# Nanobody variants against a plant acylphosphatase

## The starting design and its site

The starting design was a nanobody (VHH) modelled against helices and adjoining loops of an acylphosphatase from rosids. Every structure and reported effect came from computation, not from measurement.

Target sequence: MATPQASGDSSQPSQAKTVRVVIKGRVQGVFYRNWTIENATQLGLKGWVRNRRDGSVEALFSGSPDSVQEMEQRCRRGPPAAMVTGLQVFPSNEDPGTGFERKPTV

Starting design: EVQLVESGGGLVQPGGSLTLSCAASGFFFRSYLMAWYRQAPGKKRELVAYIFASGNFKYMKSVKGRFTISRDNAKNSVYLQMNSLRAEDTAVYYCAAQNESDGTRYWGQGTLVTVSS

Folding the sequences together gives this model.
């Protein structure tokens, strides 16, 4: 277990912005996760992407605020054949890890 | 003026092969995801394969192992090598481009592939 500590001001390690995103629509079976990995890696983002059993795609994006905002915009469009009908963004303090990875479906 | 011009379609027997080409002009090709779609008579247009500028690619399951997508950024071209063709591959094949940063999409006019005895 990583030590998460949310100490206040004295432990602000970076300017990274972290968000969790839930993407709804016709977004599974269209290679959304592979597309997400490619785009997030191109933008230098850390985090993960996974399918959810309710049919949505969920992702965590962490990096510069500009790169996170760009990734959110790309996710509203998605890969070829996707039809995104909704995108919810939640602030997050989750540790994004050291790369961008695919996680198991939940 | 943006153009995507497909070529290479034709009549081929089952089990045969064709290579489709798509020549692009009028936009910065290297920043675009490129895709092949197809539309069979009476059916909706469906994605066949796509390829990122990096060369990473994905195929629909029905064509995996038989089709290969590739791109040549120096020639602004994308290709679809189609092997082991089946009657159900009969369709008009369309080249498409998608800009990931602004969502712009372009379509070609299509090239007909007919797989018949």
């Amino acid at each position: 277990m990583a030590t998460p500590q949310a100490s206040g001001d004295s432990s602000q390690p970076s300017q990274a912005k972290t968000v969790r995103v839930v993407i709804k629509g016709r977004v599974q079976g269209v290679f959304y996760r592979n597309w997400t990995i490619e785009n997030a890696t191109q933008l230098g983002l850390k985090g993960w992407v996974r399918n959810r059993r309710d049919g949505s795609v969920e992702a965590l994006f962490s990096g510069s605020p500009d790169s996170v905002q760009e990734m959110e915009q790309r996710c509203r469009r998605g890969p070829p054949a996707a039809m995104v009908t909704g995108l919810q963004v939640f602030p997050s303090n989750e540790d994004p890890g050291t790369g961008f990875e695919r996680k198991p479906t939940v | 003026e943006v153009q995507l011009v497909e070529s290479g379609g034709g009549l081929v027997q089952p089990g045969g092969s064709l290579t489709l080409s798509c020549a692009a002009s009028g936009f910065f090709f290297r920043s675009y995801l490129m895709a092949w779609y197809r539309q069979a008579p009476g059916k909706k247009r469906e994605l066949v394969a796509y390829i990122f500028a990096s060369g990473n690619f994905k195929y629909m399951k029905s064509v995996k192992g038989r089709f290969t997508i590739s791109r040549d950024n120096a020639k602004n071209s994308v290709y679809l090598q189609m092997n082991s063709l089946r009657a159900e591959d009969t369709a008009v094949y369309y080249c498409a481009a998608q800009n990931e940063s602004d969502g712009t999409r372009y379509w070609g006019q299509g090239t007909l592939v007919t797989v018949s005895s």

Residues were numbered sequentially along each chain, not by an antibody scheme. The binder's Leu33 and Leu47 lay against target Pro80, and its Tyr50 spanned target Phe31, Pro79 and Pro80. Further along CDR2, Phe52 rested on target Trp35 and Glu38, Ser54 and Asn56 hydrogen-bonded to that glutamate, and Lys58 joined framework Met60 at target Phe31. In CDR3, Gln98, Glu100 and Ser101 together formed hydrogen bonds to target Trp35, Arg74, Arg77 and Gly78.

All edits were in the binder. Each design was compared with its parent sequence, the best design up to that point.

## CDR3 and the Phe31 side of the site

Variant F28T/K58D/E100I was predicted to bind about as well as the parent sequence, which was retained. Binder position 28 had no stable contact as either residue. Asp58 still lay against target Phe31 but lacked the lysine's contact with Asn34, and binder Met60 left Phe31. Glu100 had hydrogen-bonded to target Trp35, packed against Trp35 and Arg74, and bonded through its backbone to Arg77, whereas Ile100 made only a backbone hydrogen bond to Arg74.

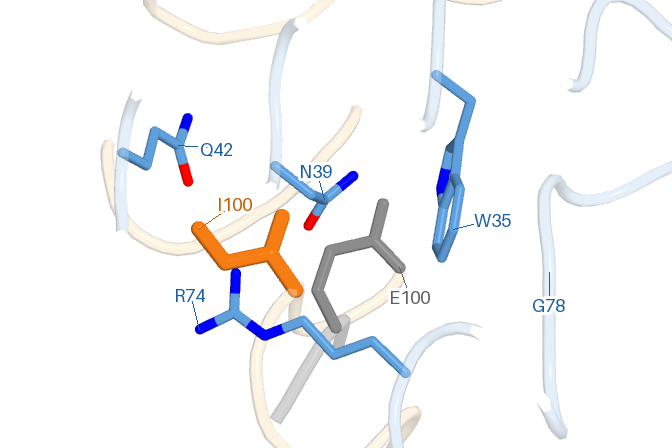
E100I is shown near target Trp35 and Arg74, with the old side chain gray, the new one orange and target residues blue. The close-ups each come from a single predicted structure, whose polar contacts are dashed; the text goes by what most predictions agree on, which may be fewer bonds.

The E100I single mutant was expected to bind far less avidly than the parent sequence. It could not be placed reliably on the target. Isoleucine lacks both the glutamate's hydrogen-bonding group and its negative charge beside target Arg74. The preceding design had tolerated the same loss, however, so its cost appeared to depend on the accompanying edits.

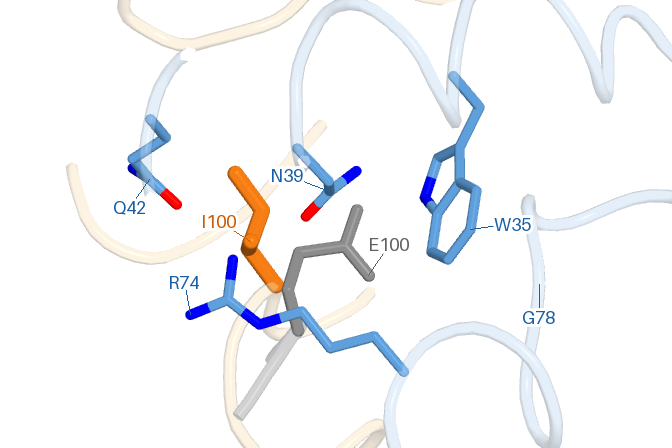
E100I alone is shown with target Trp35, Asn39, Gln42, Arg74 and Gly78.

For N99D/D102N/G103D, computed binding worsened sharply. Binder Asn99 had made no lasting contact, and Asp102 and Gly103 had only grazed target Arg77, so direct contacts did not explain the result. The variant had no dependable bound structure. Moving charges and removing a flexible glycine may have reshaped CDR3, but no edit could be singled out.

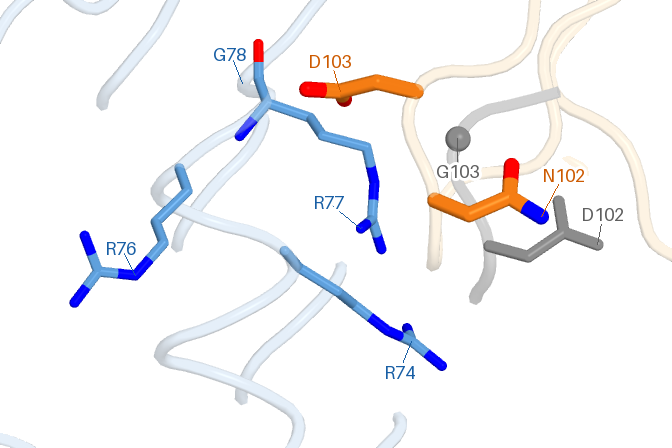
G103D and D102N are laid onto the parent's pose near target Arg74, Arg76, Arg77 and Gly78.

The Q98L mutant looked like a step backward in the prediction. Binder Gln98 had hydrogen-bonded to the backbone of target Gly78, and the variant's placement was uncertain. Leucine has no amide group, so it may have left that backbone without a polar partner.

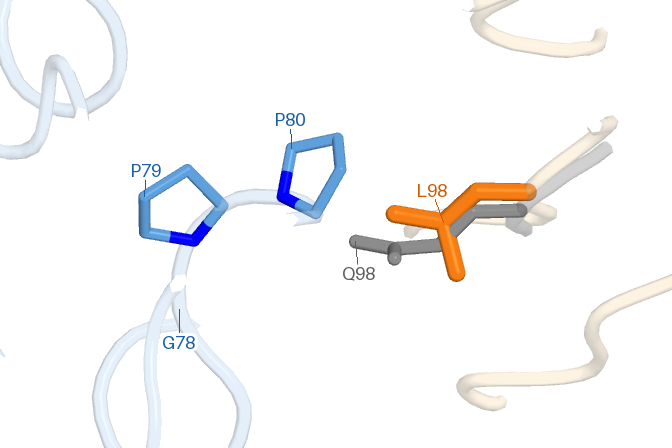
Q98L is shown beside target Gly78, Pro79 and Pro80.

For K58D alone, the prediction was weaker binding. The long lysine side chain had lain along target Phe31 and Asn34, and no reliable complex emerged with aspartate. A shorter side chain offers less packing surface, although its tolerance in the first design suggested that any such cost depended on context.

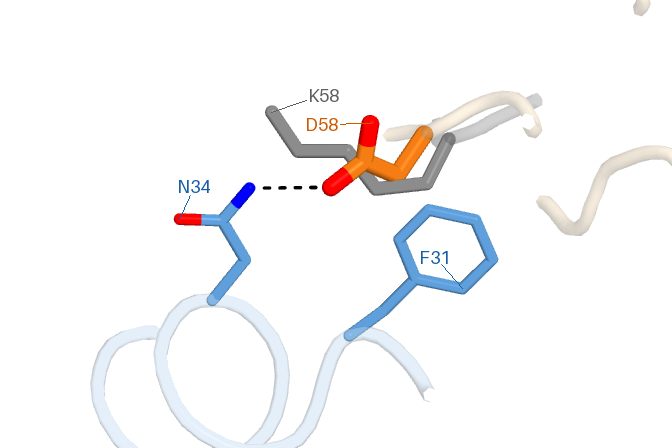
K58D is shown with target Phe31 and Asn34.

## The CDR3 tip at Arg74 and Arg77

Variant D102S was modelled as a binder equivalent to the parent sequence and was not carried forward. Serine, like aspartate, only brushed target Arg77, while neighbouring binder Ser101 gained a hydrogen bond to target Glu70. The negative charge at position 102 therefore seemed to contribute little.

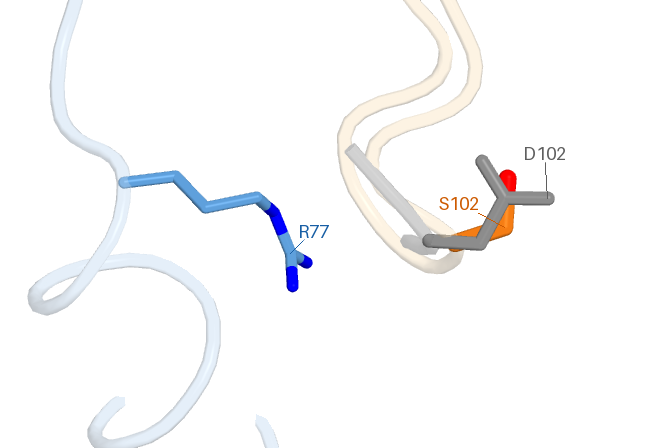
D102S is shown next to target Arg77.

The S101P mutant was expected to bind much as the parent sequence did, and the parent stayed in place. Proline kept the backbone hydrogen bond to target Arg77 but lost the serine's bond to Arg74. Binder Tyr50 also lost its bond to the backbone of target Phe31. Neither lost bond appeared essential in this background.

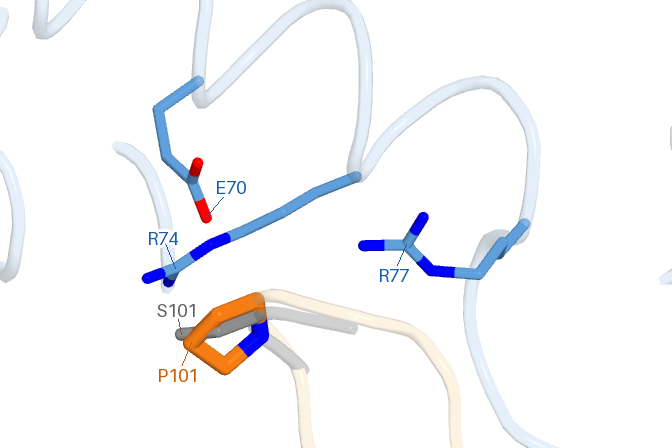
S101P is shown with target Glu70, Arg74 and Arg77.

## CDR1 and CDR2 alongside CDR3

With L33I/N56R/S101D, predicted binding fell steeply. In the parent, binder Leu33 had touched target Pro80, Asn56 had bonded to target Glu38, and Ser101 to target Arg74 and Arg77. The variant found no well-defined position. With three contact points altered at once, the effects of branching, bulk and charge could not be separated.

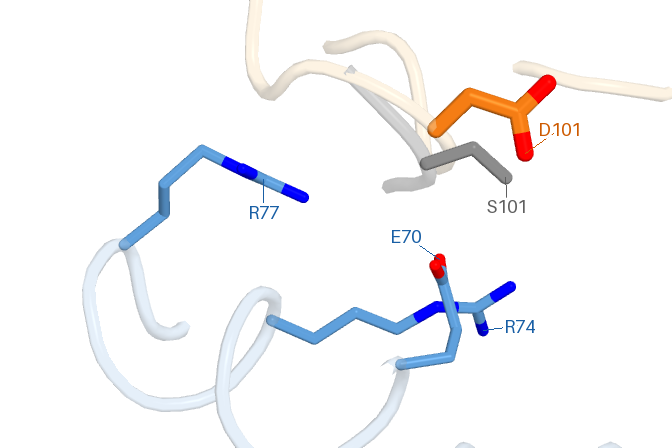
S101D is laid onto the parent's pose beside target Glu70, Arg74 and Arg77.

The L33D/Y50F/F52P mutant looked like a large step backward in the model, with no trustworthy bound structure. It put a charge where binder Leu33 had met target Pro80, removed the hydroxyl of Tyr50, which had bonded to the target Phe31 backbone, and took away the ring covering target Trp35 and Glu38. Proline might also have distorted CDR2. Any of these changes could have contributed.

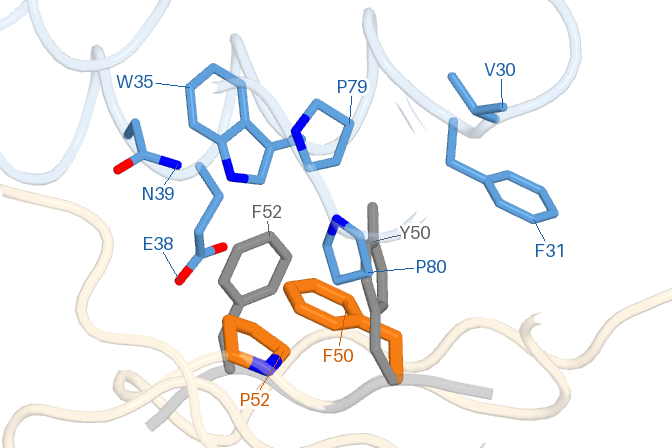
Y50F and F52P are laid onto the parent's pose near target Phe31, Trp35, Glu38, Pro79 and Pro80.

For F57A/K58D/E100D, the prediction was better binding, and this design became the parent sequence. Binder position 57 had no stable contact before or after. Asp58 stayed against target Phe31 and now hydrogen-bonded to Asn34, whose amide is a natural partner for a carboxylate. The shorter Asp100 kept the contacts with target Trp35 and Arg77 but no longer packed against Arg74. Elsewhere, binder Gln98 gained contact with target Pro80, while the Tyr50 hydrogen bond and Met60 packing at target Phe31 were lost. Because K58D alone had been unfavourable, the gain could be assigned only to the combination.

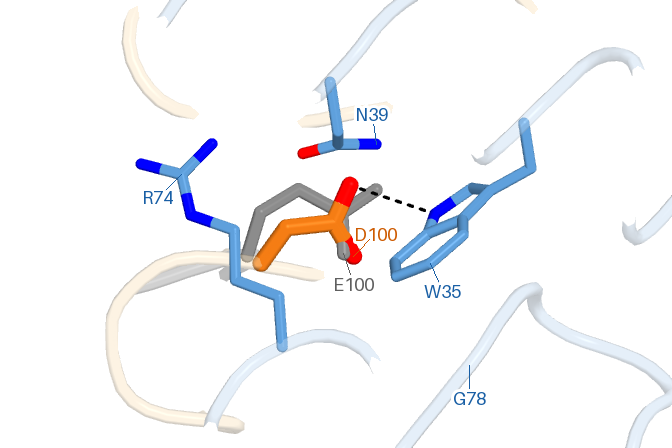
E100D is shown with target Trp35, Asn39, Arg74 and Gly78.

## The Pro80 loop and the Trp35 helix

Variant R105W was modelled as a severely compromised binder. In the new parent, binder Arg105 had hydrogen-bonded to the backbone of target Pro80. The variant could not be positioned with confidence. A rigid indole probably could not reproduce the reach and bonding geometry of arginine.

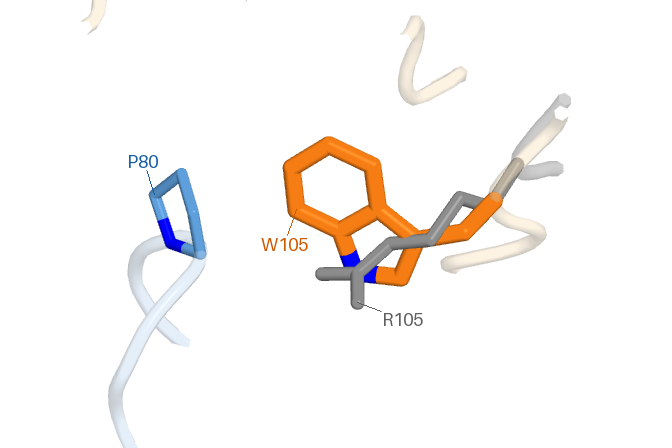
R105W is laid onto the parent's pose beside target Pro80.

The F52W mutant was expected to bind far less avidly than the parent sequence. Binder Phe52 had rested on target Trp35 and Glu38, and no convincing complex formed with tryptophan. Aromatic character was evidently not enough, perhaps because the larger ring system did not fit against the helix.

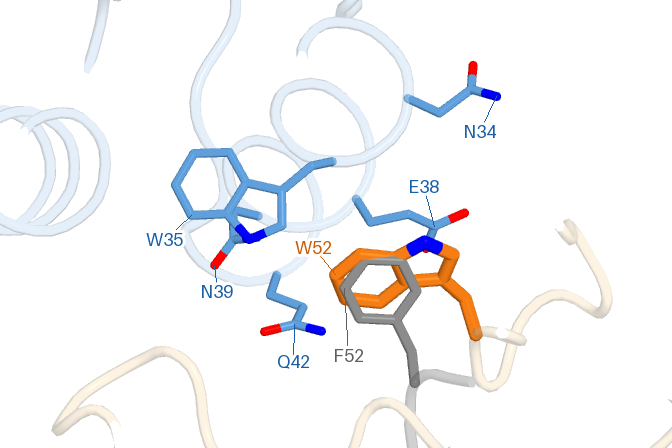
F52W is shown with target Asn34, Trp35, Glu38, Asn39 and Gln42.

With D58I/D102R/G103K, computed binding worsened greatly. Ile58 touched target Phe31 and Asn34 but lost the hydrogen bond to the latter, and binder Tyr50 left Phe31. Arg102 had no stable contact, while Lys103 reached target Gln73 and made a backbone bond to Arg77. Binder Asp100 gained contact with target Arg74, but both it and Ser101 lost their backbone bonds to Arg77, which now lay close to the like-charged binder Arg105. Added positive charge plausibly suited this basic patch poorly, although the edits were not isolated.

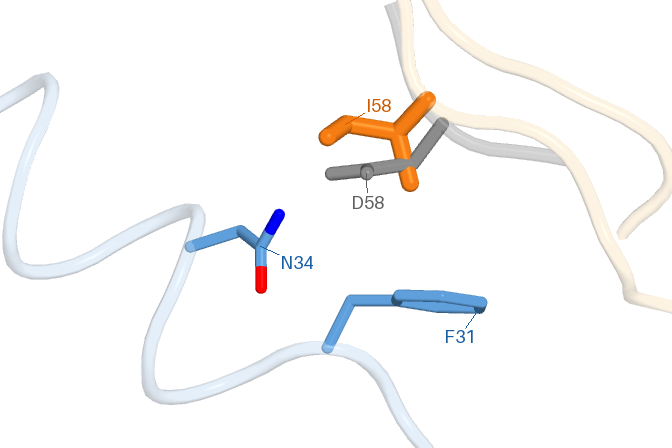
D58I is shown with target Phe31 and Asn34.

The F52Y mutant looked like a major setback in the prediction. It gave no reliable structure to compare with the phenylalanine's packing on target Trp35 and Glu38. As with tryptophan, the result suggested little tolerance for a larger side chain here, even one extended by only a hydroxyl.

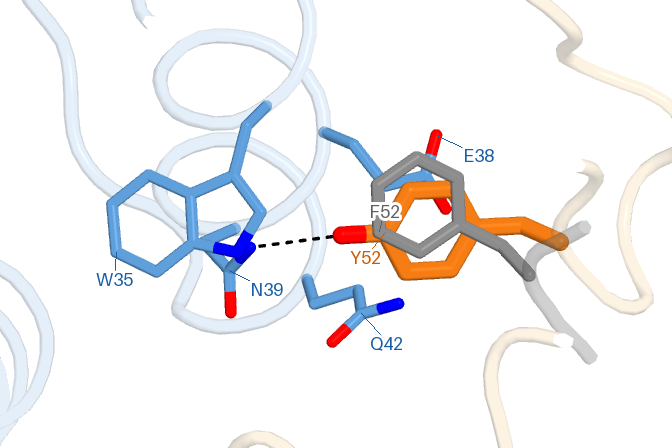
F52Y is shown with target Trp35, Glu38, Asn39 and Gln42.

## CDR3 between Trp35 and the arginines

For D100W/S101R/D102L, the prediction was much weaker binding, and the bound arrangement was unresolved. Binder Asp100 and Ser101 had supplied hydrogen bonds to target Trp35, Arg74 and Arg77, and Asp102 had lightly touched Arg77. The edits added bulk, removed two negative charges and introduced a positive one near the target's arginines, any of which might have disturbed the loop.

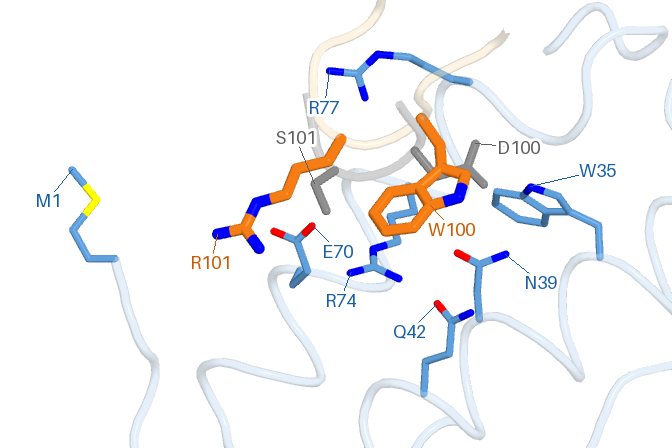
D100W and S101R are shown near target Trp35, Glu70, Arg74 and Arg77.

Variant S101V was predicted to be a heavily compromised binder. Valine kept the backbone bond to target Arg77 but lost the bond to Arg74. Binder Leu47 shifted from target Pro80 to Phe31, and binder Arg105 came to rest on Pro80. Proline had lost the same hydrogen bond without penalty in the earlier parent, so valine's branched shape or the changed background may have mattered.

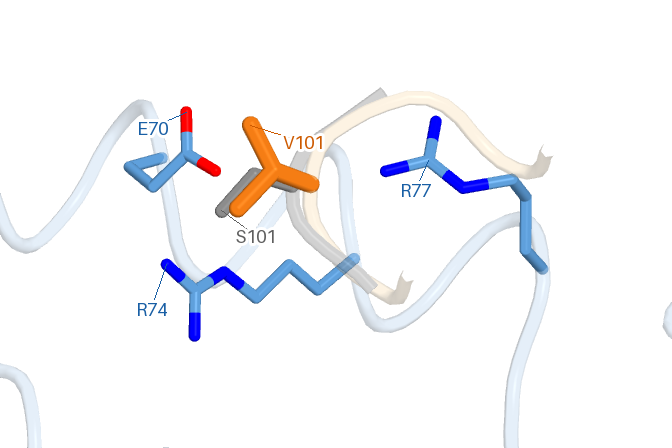
S101V is shown with target Glu70, Arg74 and Arg77.

The D100I mutant was expected to bind more avidly than the parent sequence and replaced it. Ile100 gave up the aspartate's contacts with target Trp35 and Arg77 and lay against Arg74, whose aliphatic stem can support a nonpolar side chain. The binder also lost hydrogen bonds from Tyr37 and Gln98 to the target backbone at Pro80 and Gly78, along with the contact of Leu47 with target Ala81. The contacts thus did not readily explain the gain. Isoleucine here had been strongly unfavourable as a single edit to the starting design, and that variant differed from this one only in lacking F57A and K58D.

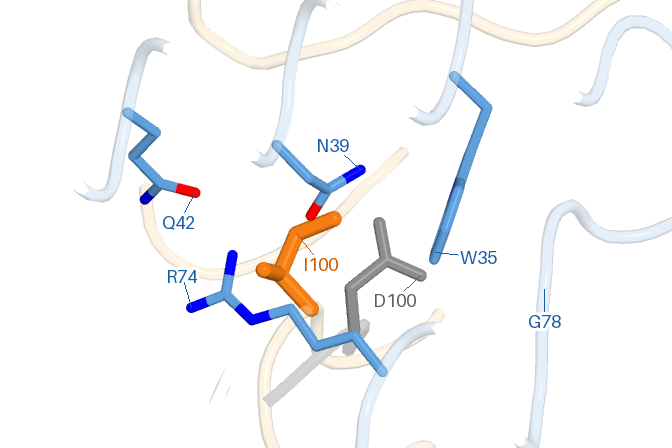
D100I is shown with target Trp35, Asn39, Gln42, Arg74 and Gly78.

## CDR2 around Glu38

In the Ile100 background, F52Y looked like a step backward in the model. Tyr52 kept the packing on target Trp35 and Glu38 and added a hydrogen bond to the Trp35 backbone. Binder Asn56 gained packing on target Glu38, and Ile100 a backbone bond to target Arg77. These additions did not account for the decline, which may have reflected the cost of accommodating the hydroxyl.

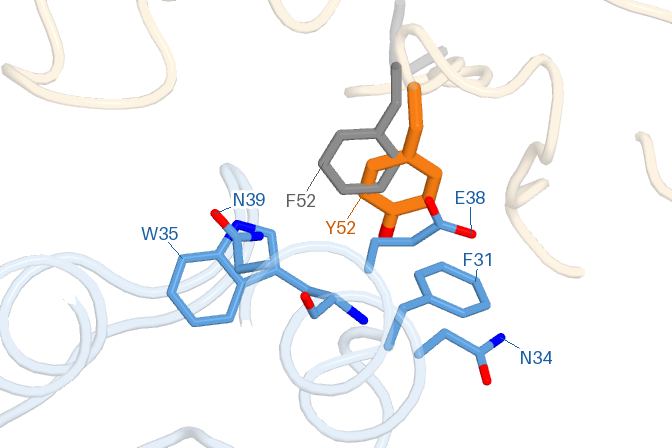
F52Y is shown with target Phe31, Asn34, Trp35, Glu38 and Asn39.

For S54H/Q98A/D102Y, the prediction was far poorer binding, with no dependable placement. Binder Ser54 had hydrogen-bonded to target Glu38, whereas Gln98 and Asp102 had only skimmed target Pro80 and Arg77, respectively. A bulky histidine could have disrupted the bond to Glu38, but changes in CDR3 could not be excluded.

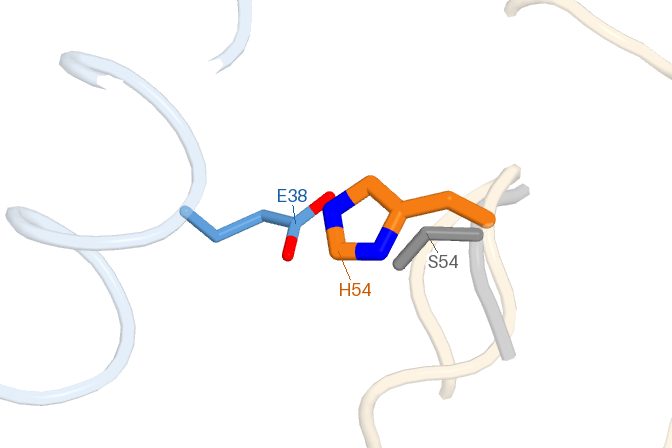
S54H is laid onto the parent's pose beside target Glu38.

## The whole interface

The best design overall carried F57A, K58D and E100I relative to the starting design. It was predicted to bind far better than the start, and its interface was modelled with confidence.

Final design: EVQLVESGGGLVQPGGSLTLSCAASGFFFRSYLMAWYRQAPGKKRELVAYIFASGNADYMKSVKGRFTISRDNAKNSVYLQMNSLRAEDTAVYYCAAQNISDGTRYWGQGTLVTVSS

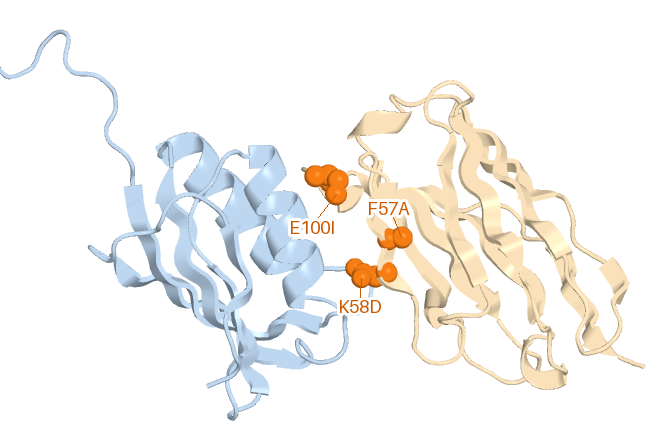
The final complex is shown with the target pale blue, the binder pale orange and side chains that differ from the start as orange spheres.

The predictions favoured a binder that covered target Phe31 and Pro80 with nonpolar and aromatic side chains, here Leu33, Tyr50 and Met60. Against the Trp35 helix, they favoured phenylalanine at binder position 52, with small polar Ser54 and Asn56 bonding to target Glu38. Binder Asp58 bonded to target Asn34 and Ile100 packed against target Arg74, but both were unfavourable alone and ranked best together with Ala57. Binder Ser101 supplied hydrogen bonds to target Glu70, Arg74 and Arg77, although proline was tolerated there in the starting background.

In the backgrounds examined, the predictions argued against tyrosine or tryptophan at binder position 52, valine at 101, and the exchange of backbone-bonding Gln98 or Arg105 for leucine or tryptophan, respectively. Less directly, the combined edits argued against adding bulk or positive charge to the CDR3 tip facing the target's arginines.